# An antibody Fv against a Limnobaculum cysteine methyltransferase

Target sequence: MENDEPSLPTRIYTVVASIPPGKVTTYGTVARLAGAAGAARHVGIILSRLPEGSTLPWFRVVNSQGKISLTGPDYIRQKQALLADGVLFTRSDRINFKIYGWLTQP

Starting Fv: VH: EVQLLESGGGLVQPGGSLRLSCAASGFTFSGYAMSWVRQAPGKGLEWVSTINLTGGVTYDAESVKGRFTISRDNSKNTLYLQMNSLRAEDTAVYYCAKLRLSIEGGHYAFIFDPWGQGTLVTVSS VL: QSALTQPRSVSGSPGQSVTISCTGTRSDTRIRGLVSWYQQHPGKAPKVIIYDNSKRPSGVPDRFSGSKSGNTASLTISGLQAEDEADYYCSAGPIPNFLFGGGTKVTVL

Folding the sequences together gives this model.
Amino acid sequence: MENDEPSLPTRIYTVVASIPPGKVTTYGTVARLAGAAGAARHVGIILSRLPEGSTLPWFRVVNSQGKISLTGPDYIRQKQALLADGVLFTRSDRINFKIYGWLTQP
Amino acid sequence: EVQLLESGGGLVQPGGSLRLSCAASGFTFSGYAMSWVRQAPGKGLEWVSTINLTGGVTYDAESVKGRFTISRDNSKNTLYLQMNSLRAEDTAVYYCAKLRLSIEGGHYAFIFDPWGQGTLVTVSS
Amino acid sequence: QSALTQPRSVSGSPGQSVTISCTGTRSDTRIRGLVSWYQQHPGKAPKVIIYDNSKRPSGVPDRFSGSKSGNTASLTISGLQAEDEADYYCSAGPIPNFLFGGGTKVTVL
Repeated sequence: MENDEPSLPTRIYTVVASIPPGKVTTYGTVARLAGAAGAARHVGIILSRLPEGSTLPWFRVVNSQGKISLTGPDYIRQKQALLADGVLFTRSDRINFKIYGWLTQP
Repeated sequence: EVQLLESGGGLVQPGGSLRLSCAASGFTFSGYAMSWVRQAPGKGLEWVSTINLTGGVTYDAESVKGRFTISRDNSKNTLYLQMNSLRAEDTAVYYCAKLRLSIEGGHYAFIFDPWGQGTLVTVSS
Repeated sequence: QSALTQPRSVSGSPGQSVTISCTGTRSDTRIRGLVSWYQQHPGKAPKVIIYDNSKRPSGVPDRFSGSKSGNTASLTISGLQAEDEADYYCSAGPIPNFLFGGGTKVTVL
């Protein structure tokens, strides 16, 4: 018999596809839900492989501080997608996980 | 060979409860999201509920929210559907299905592949 | 009420072609992504026959083809055979709103 466990990228994409509209989660939460706790950096790398026009909701993943980790044009693209998704930012450019968090609290 | 086998269907009165099970084999169960999809006699397919691979996240159709609870036990390779407060409109064949994610050109879809054989739930007074 | 509209039935004689449409009817159900198609024979479980708009799983005959243009996906069965008599459902949409079309009965005359 052959083990058909899905690859880590497939598991990560599956978790990301499951994030509800209007909610955000963290790279660490995605890694944990994908069965790869501690692999938060790998989540970022795997999401970076998506083409720019992807309909997978990669933009719903932020760092543990509720901030966008991306810079420049990528930061703008993610922030615009989150605003269009109904997610608002505080004055310090953070997302309030109490309102918008999806499984972001221990 | 991937196999999904539903059980626990039967005849129940309105307001009653049933628990469905889906025994999975031939794949790494804990690596996949799973769904229940139902089909009333002579009608089309209706999605009921989905659970992520670890069991920590569930989604329910509005028609069953608050009454049905999807769950899984990855150590037993088994998916469950607890159905409470059953109504006549819940009468259907209930299918268990494995979700396969497909990504093409930055777009994605979940594909129900494969499906179990189904178990009949009849809610009748 | 299904968010994806399919004709209720289509029919054809053996060897002919039939086409089934699947159209999103609301702005939030517009088909922007990948469509799959499921075949269901009477008394049997559904089986995926087309995914990613146009791809066939192993074992599905090449007389089944799929396409998507704008907000409409299509399944075409060419060289219709008696065994193709079944119900056919399209599916699209992400979690949490899995969408199935209302189903199309194909009758082989």

The site on this Limnobaculum cysteine methyltransferase centred on a helical face bearing Tyr13, Thr14, Ala17 and Ser18. Around it lay the N-terminal loop from Asp4 to Pro6, a loop from Pro51 to Pro57, and Leu33 and Trp102. The heavy chain made nearly all the starting contacts, with CDR-H3 spanning the helix and the Thr55 loop.

Binder residues carry H: or L: for the heavy or light chain, and unprefixed residues belong to the target. Numbering is sequential along each chain, not by an antibody scheme. Each candidate was built from and compared with the parent, the best design up to that point. All structures and effects were computed, and none was confirmed by experiment.

## H:Y108I

The change H:Y108I brought a large decline in predicted binding and was dropped. In CDR-H3, H:Tyr108 had bridged Ala17 on the helix and Thr55, Leu56 and Pro57 in the loop. With isoleucine, the complex could not be modelled reliably. A short, branched side chain probably could not cover both surfaces as the broad ring had.

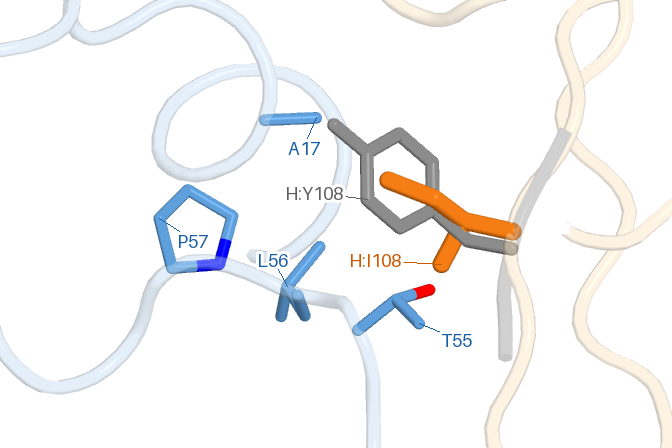
H:Y108I beside Ala17, Thr55, Leu56 and Pro57, with the old side chain gray, the new one orange and target residues blue. In every panel, a dashed line is a polar contact in that particular model; only those that persist from model to model count as bonds in the text.

## L:I95H

Once L:I95H was introduced, the binder was predicted to be neither tighter nor weaker, so the parent stayed. Histidine at this CDR-L3 position rested against Ser18, as isoleucine had. Its polar ring could in principle have formed a hydrogen bond, but none appeared.

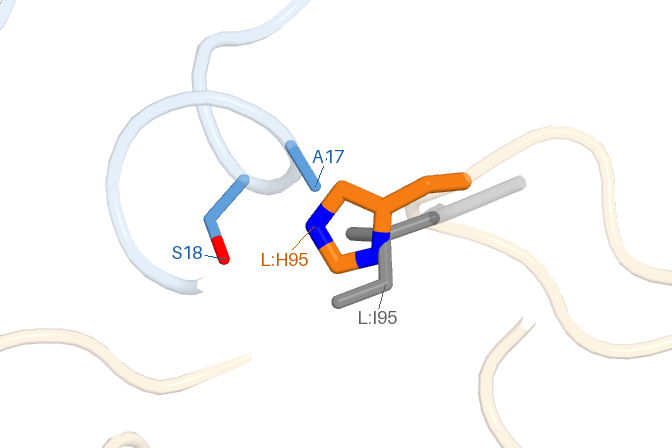
L:I95H near Ala17 and Ser18.

## H:F27N+H:G56F+H:G106D+H:Y108V

For H:F27N+H:G56F+H:G106D+H:Y108V, the prediction was a large loss of affinity, and the set was discarded. No dependable binding arrangement emerged. H:Phe27 had only brushed Asp4 and H:Gly56 had no consistent contact, whereas the H:Gly106 backbone had hydrogen-bonded to Ser54 and Thr55. Losing the H:Tyr108 ring was a plausible cause, given the isoleucine result, but the other changes could have contributed.

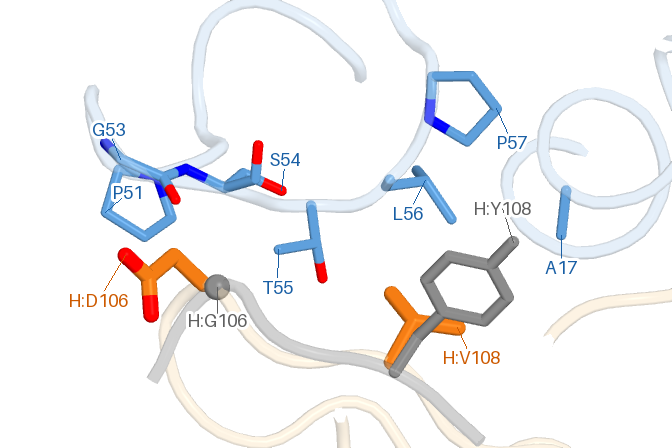
H:G106D and H:Y108V, laid onto the parent's pose, with Ala17, Ser54, Thr55, Leu56 and Pro57.

## H:T28V

With H:T28V, predicted binding was essentially unaffected, and threonine was retained. Valine has much the same shape without the hydroxyl, and it kept this CDR-H1 position against Glu5. Elsewhere H:Leu53 gained contact with Arg11, to no evident benefit.

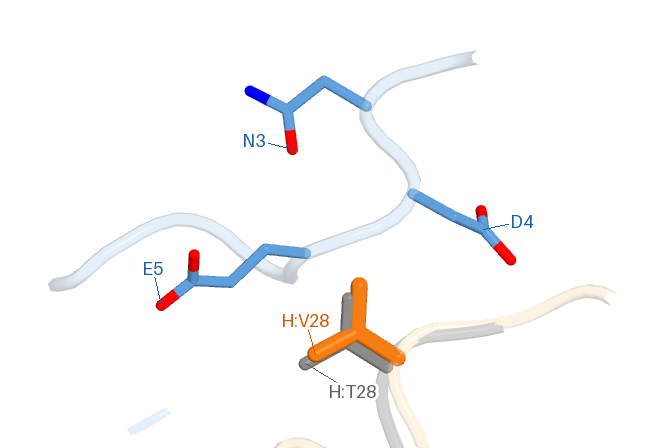
H:T28V alongside Asn3, Asp4 and Glu5.

## H:N52H+H:L53F+H:H107Y+L:R30G

The combination H:N52H+H:L53F+H:H107Y+L:R30G improved predicted engagement and became the parent. In CDR-H2, H:Asn52 had merely grazed Leu33, while histidine lay against Thr14 and hydrogen-bonded to Ser18. H:Phe53 settled against Arg11, Thr14 and Ala34, which leucine had only skimmed. H:Tyr107 stayed on Thr55 without histidine's hydrogen bond, and neither residue at L:30 made steady contact.

H:Leu101 shifted from Thr14 to Thr10, and the H:Thr28 contact with Glu5 and the H:Gly106 bond to Ser54 were lost. A closer fit of CDR-H2 to the helix may have outweighed these losses, but no single change could be credited.

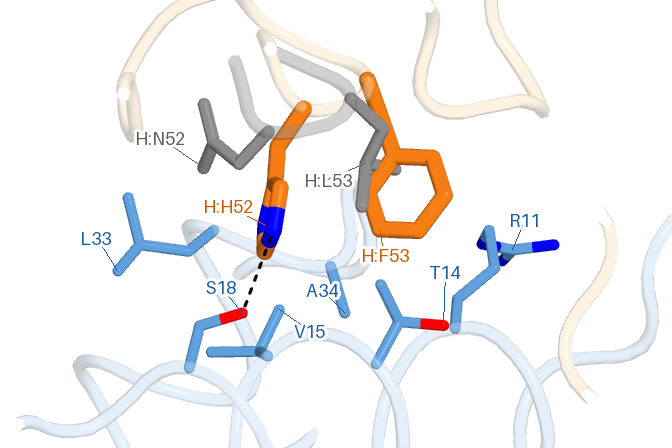
H:N52H and H:L53F with Arg11, Thr14, Val15, Ser18, Leu33 and Ala34.

## H:F27A+H:G31A+H:I103Q+H:F110L

Making H:F27A+H:G31A+H:I103Q+H:F110L led to a steep decline in predicted binding, and none of the changes was kept. The complex could no longer be placed with confidence. The two CDR-H1 residues had touched the target lightly at most, but H:Ile103 had lain against Tyr13, and H:Phe110 against Thr14 and Ala17. A polar glutamine and a smaller leucine may have covered the helix less well, although a disturbed CDR-H1 was also possible.

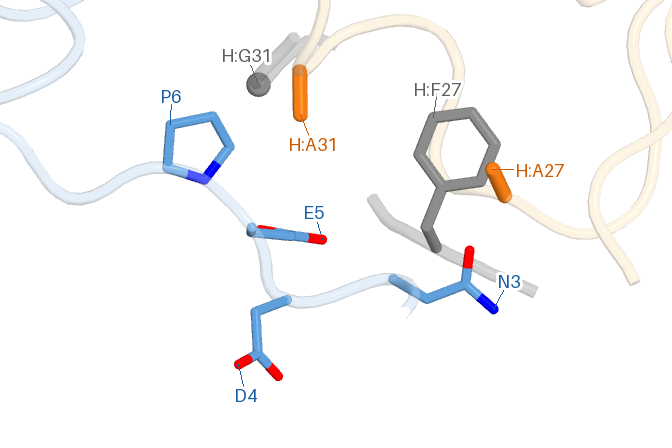
H:F27A and H:G31A near Asn3, Asp4, Glu5 and Pro6.

## L:I95L

After L:I95L, the binder was expected to hold about as tightly as the parent, which remained in place. Leucine only brushed Ala17 and Ser18, where isoleucine had sat firmly against Ser18. Together with the histidine result, this suggested that the exact fit here mattered little.

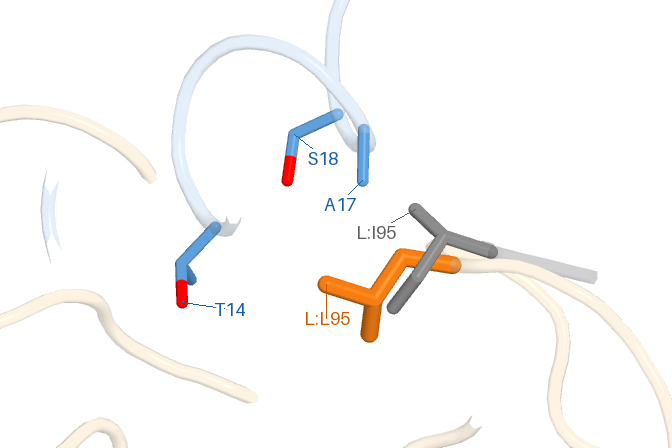
L:I95L near Thr14, Ala17 and Ser18.

## H:H52Y

The predicted outcome for H:H52Y was a loss of affinity, so histidine stayed. Tyrosine lay against Thr14 and Ser18 but did not reproduce the hydrogen bond to Ser18, and a restored contact between H:Thr28 and Glu5 did not compensate. The longer side chain probably put its polar group in an unsuitable place for the serine.

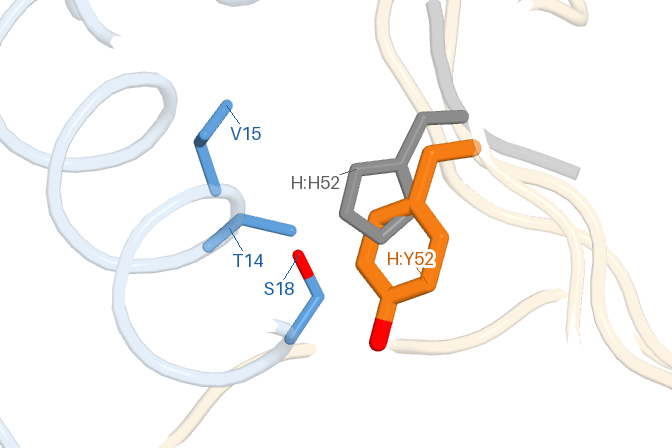
H:H52Y beside Thr14, Val15 and Ser18.

## H:H52Q

As for H:H52Q, predicted binding was about the same, and the change was not adopted. Glutamine gave up the Thr14 contact but kept the hydrogen bond to Ser18. Elsewhere, H:Thr28 bonded to Asp4 and H:Gly106 to Ser54, while H:Val57 left Leu33. Glutamine's amide can present a polar atom at a similar reach to histidine's ring, so the comparison with tyrosine suggested that bonding to Ser18 mattered more than aromaticity.

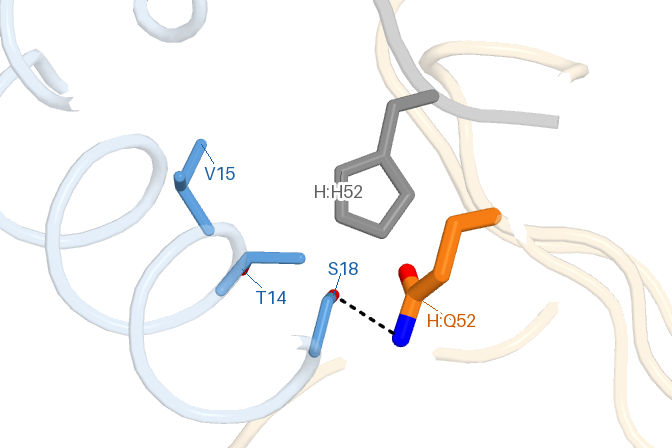
H:H52Q beside Thr14, Val15 and Ser18.

## H:Y108L

Modelled engagement was reduced by H:Y108L, which was set aside. Tyrosine had been seated against Ala17, Thr55 and Leu56, whereas leucine only grazed Ala17 and Leu56. Contacts also lapsed between H:Phe53 and Ala34, H:Leu101 and Tyr13, and L:Ile95 and Ser18. As with isoleucine, hydrophobicity alone seemed insufficient, and the wider losses suggested that tyrosine helped seat the whole Fv.

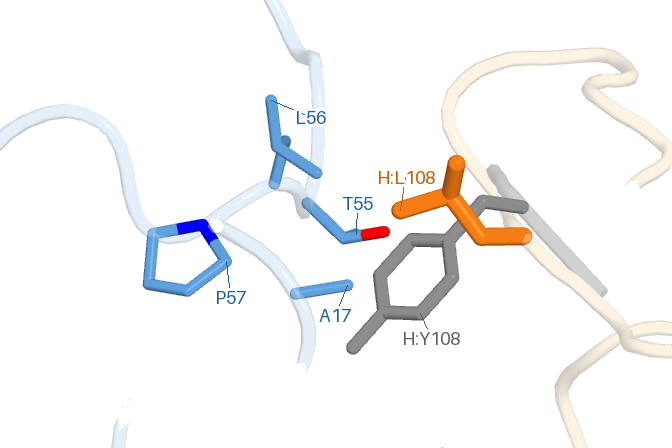
H:Y108L among Ala17, Thr55, Leu56 and Pro57.

## H:G106T

The change H:G106T produced an improvement in predicted binding and was carried forward. Glycine had held Thr55 through backbone hydrogen bonds. Threonine preserved these and added side-chain contact with Gly53 and Ser54, while H:Thr28 regained Glu5. A small, partly polar side chain apparently filled space beside this loop without disturbing the backbone pairing.

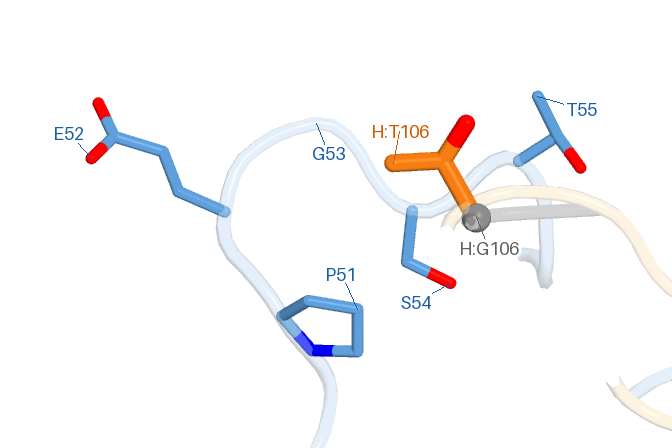
H:G106T with the loop from Pro51 to Thr55.

## H:G56N+H:T106S+H:Y107E+H:Y108D

Once H:G56N+H:T106S+H:Y107E+H:Y108D was introduced, the binder was predicted to be far weaker, and the set was rejected. No trustworthy complex was obtained. H:Gly56 had been only lightly in touch with Leu33 and Leu103, but the other three residues had gripped the Thr55 loop. Serine removed a methyl group, and two acids replaced rings lying on uncharged surface. Burying those charges would probably be costly, though the individual effects could not be separated.

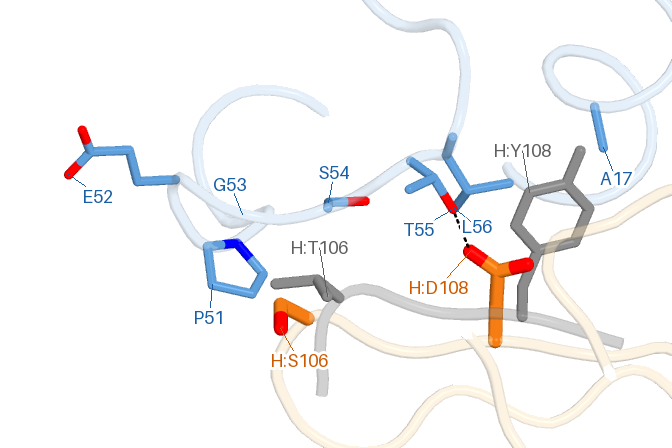
H:T106S and H:Y108D with Ala17, Gly53, Ser54, Thr55 and Leu56.

## H:A33F

For H:A33F, the prediction was a gain of affinity, and this candidate became the parent. Alanine in CDR-H1 had made no lasting contact, whereas phenylalanine reached Thr14 and Ser18, one helical turn apart. H:Phe53 gained Val15, and H:Leu101 moved from Thr10 back to Thr14, while H:His52 lost Thr14 and H:Tyr32 lost contact with Asp4. The ring probably filled a gap over the helix, where small target side chains left room for it.

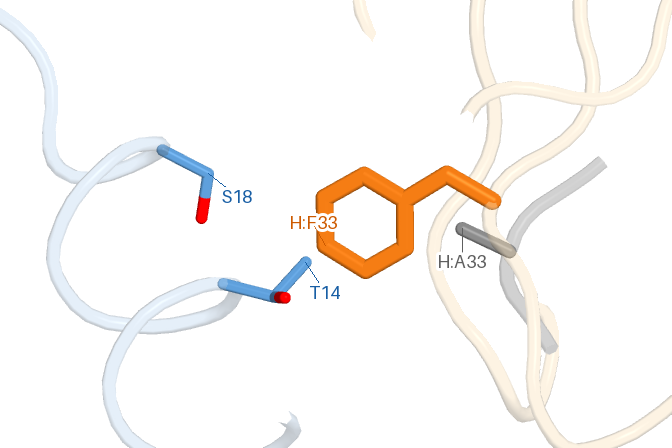
H:A33F beside Thr14 and Ser18.

## H:T28V

When H:T28V was made in this parent, predicted binding was again unaffected, and it was not kept. By now H:Thr28 hydrogen-bonded to Asp4 through both side chain and backbone. Valine lost those bonds but stayed against Glu5, and H:Tyr32 gained a bond to the Asp4 backbone. Either that exchange compensated or the bonds at this edge contributed little.

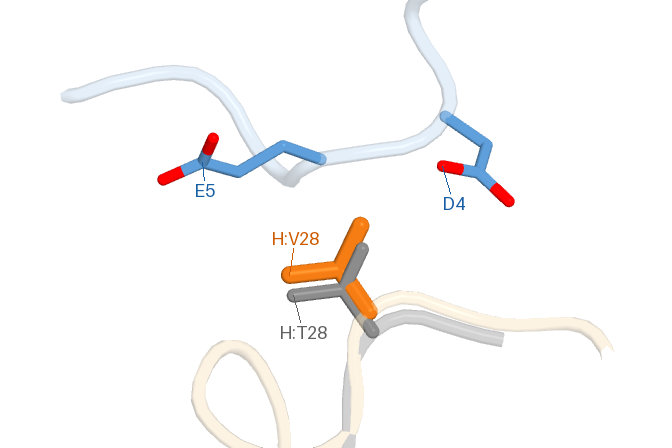
H:T28V alongside Asp4 and Glu5.

## H:F27H+H:F53G+H:T106H+H:F110Y

Predicted engagement was greatly reduced by H:F27H+H:F53G+H:T106H+H:F110Y, and the parent stood. The modelled complex was too uncertain to yield contacts. H:Phe27 had scarcely met Asp4, but glycine removed the H:Phe53 ring from Arg11, Thr14 and Val15. Histidine added bulk where H:Thr106 had fitted against Gly53 and Ser54, and tyrosine added a hydroxyl to the ring lying on Thr14 and Ala17. Any of these changes could have contributed.

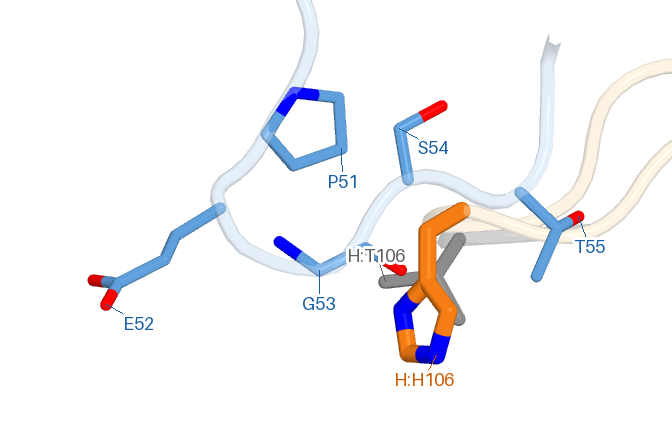
H:T106H, laid onto the parent's pose, with the loop from Pro51 to Thr55.

## H:F53S

Making H:F53S left predicted binding about where it was, and phenylalanine was retained. Serine gave up Arg11, Thr14 and Val15 and only brushed Leu33, while H:Tyr32 gained a hydrogen bond to the Asp4 backbone. The contacts did not readily explain so little effect. In this parent at least, a ring that looked well seated appeared dispensable.

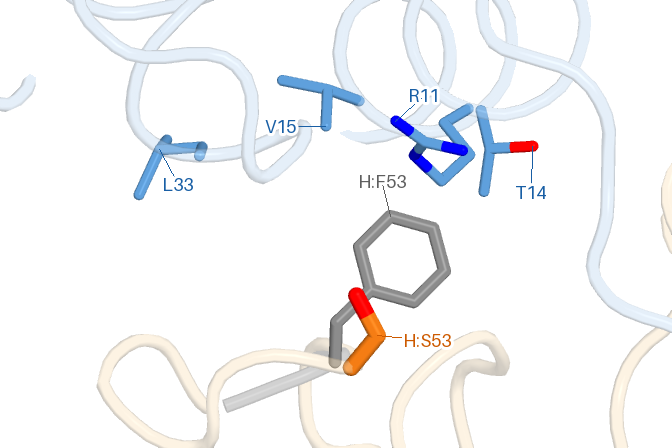
H:F53S with Arg11, Thr14, Val15 and Leu33.

## H:Y32T

With H:Y32T introduced, the binder became far weaker in the prediction, and the change was dropped. H:Tyr32 had lain against Pro6, while threonine made no consistent target contact. In CDR-H2, H:Tyr59 also lost its hydrogen bond to the Ser18 side chain. Aromatic rings stack well on proline, and the size of the decline suggested that this one might also have supported the surrounding loops.

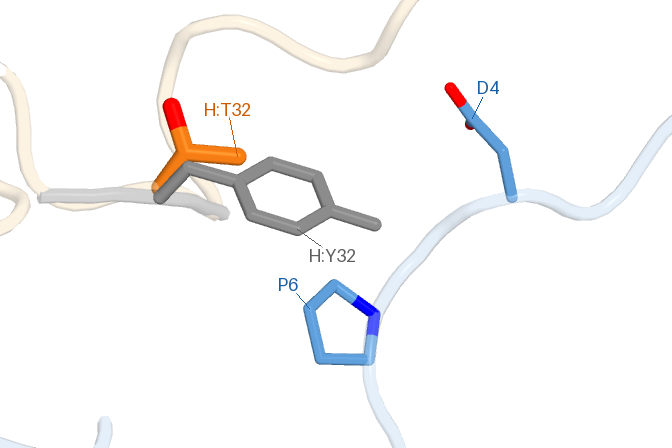
H:Y32T near Asp4 and Pro6.

## The final design

The best design carried H:A33F+H:N52H+H:L53F+H:G106T+H:H107Y+L:R30G. It was predicted to bind far better than the starting Fv, with a confidently modelled interface.

Final Fv: VH: EVQLLESGGGLVQPGGSLRLSCAASGFTFSGYFMSWVRQAPGKGLEWVSTIHFTGGVTYDAESVKGRFTISRDNSKNTLYLQMNSLRAEDTAVYYCAKLRLSIEGTYYAFIFDPWGQGTLVTVSS VL: QSALTQPRSVSGSPGQSVTISCTGTRSDTGIRGLVSWYQQHPGKAPKVIIYDNSKRPSGVPDRFSGSKSGNTASLTISGLQAEDEADYYCSAGPIPNFLFGGGTKVTVL

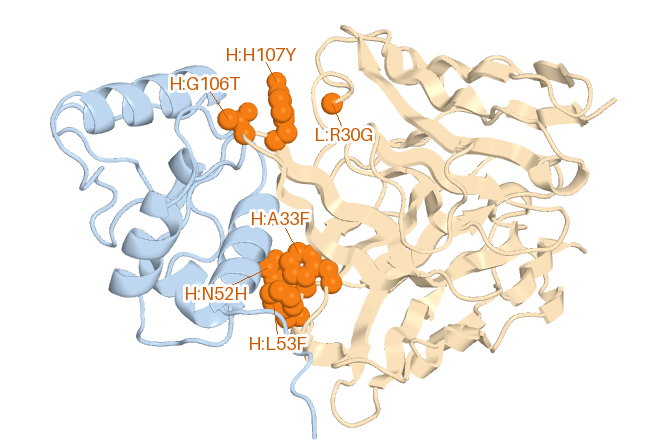
The final complex, with the target pale blue, the binder pale orange and side chains that differ from the start shown as orange spheres.

## What this target wants from a binder

The predictions favored aromatic side chains at three places: tyrosine at H:108 bridging Ala17 and the Thr55 loop, tyrosine at H:32 against Pro6, and phenylalanine at H:33 over Thr14 and Ser18. They also favored a hydrogen-bonding partner for Ser18 at H:52, either histidine or glutamine, and threonine at H:106, touching Gly53 and Ser54 while its backbone paired with Thr55.

H:Leu101, H:Ile103 and H:Phe110 covered the helix, H:Tyr59 bonded to Ser18, H:Val57 met Leu33 and Trp102, and H:Tyr107 lay on Thr55. None of these positions was changed alone, so their individual importance remained uncertain. H:28, H:53 and L:95 tolerated the single changes tried.

The predictions argued against aliphatic replacements at H:108, threonine at H:32 and tyrosine at H:52. Acids facing the Thr55 loop and changes to H:Phe110 appeared only in combinations with far weaker predicted binding, which made them grounds for caution without establishing them as causes.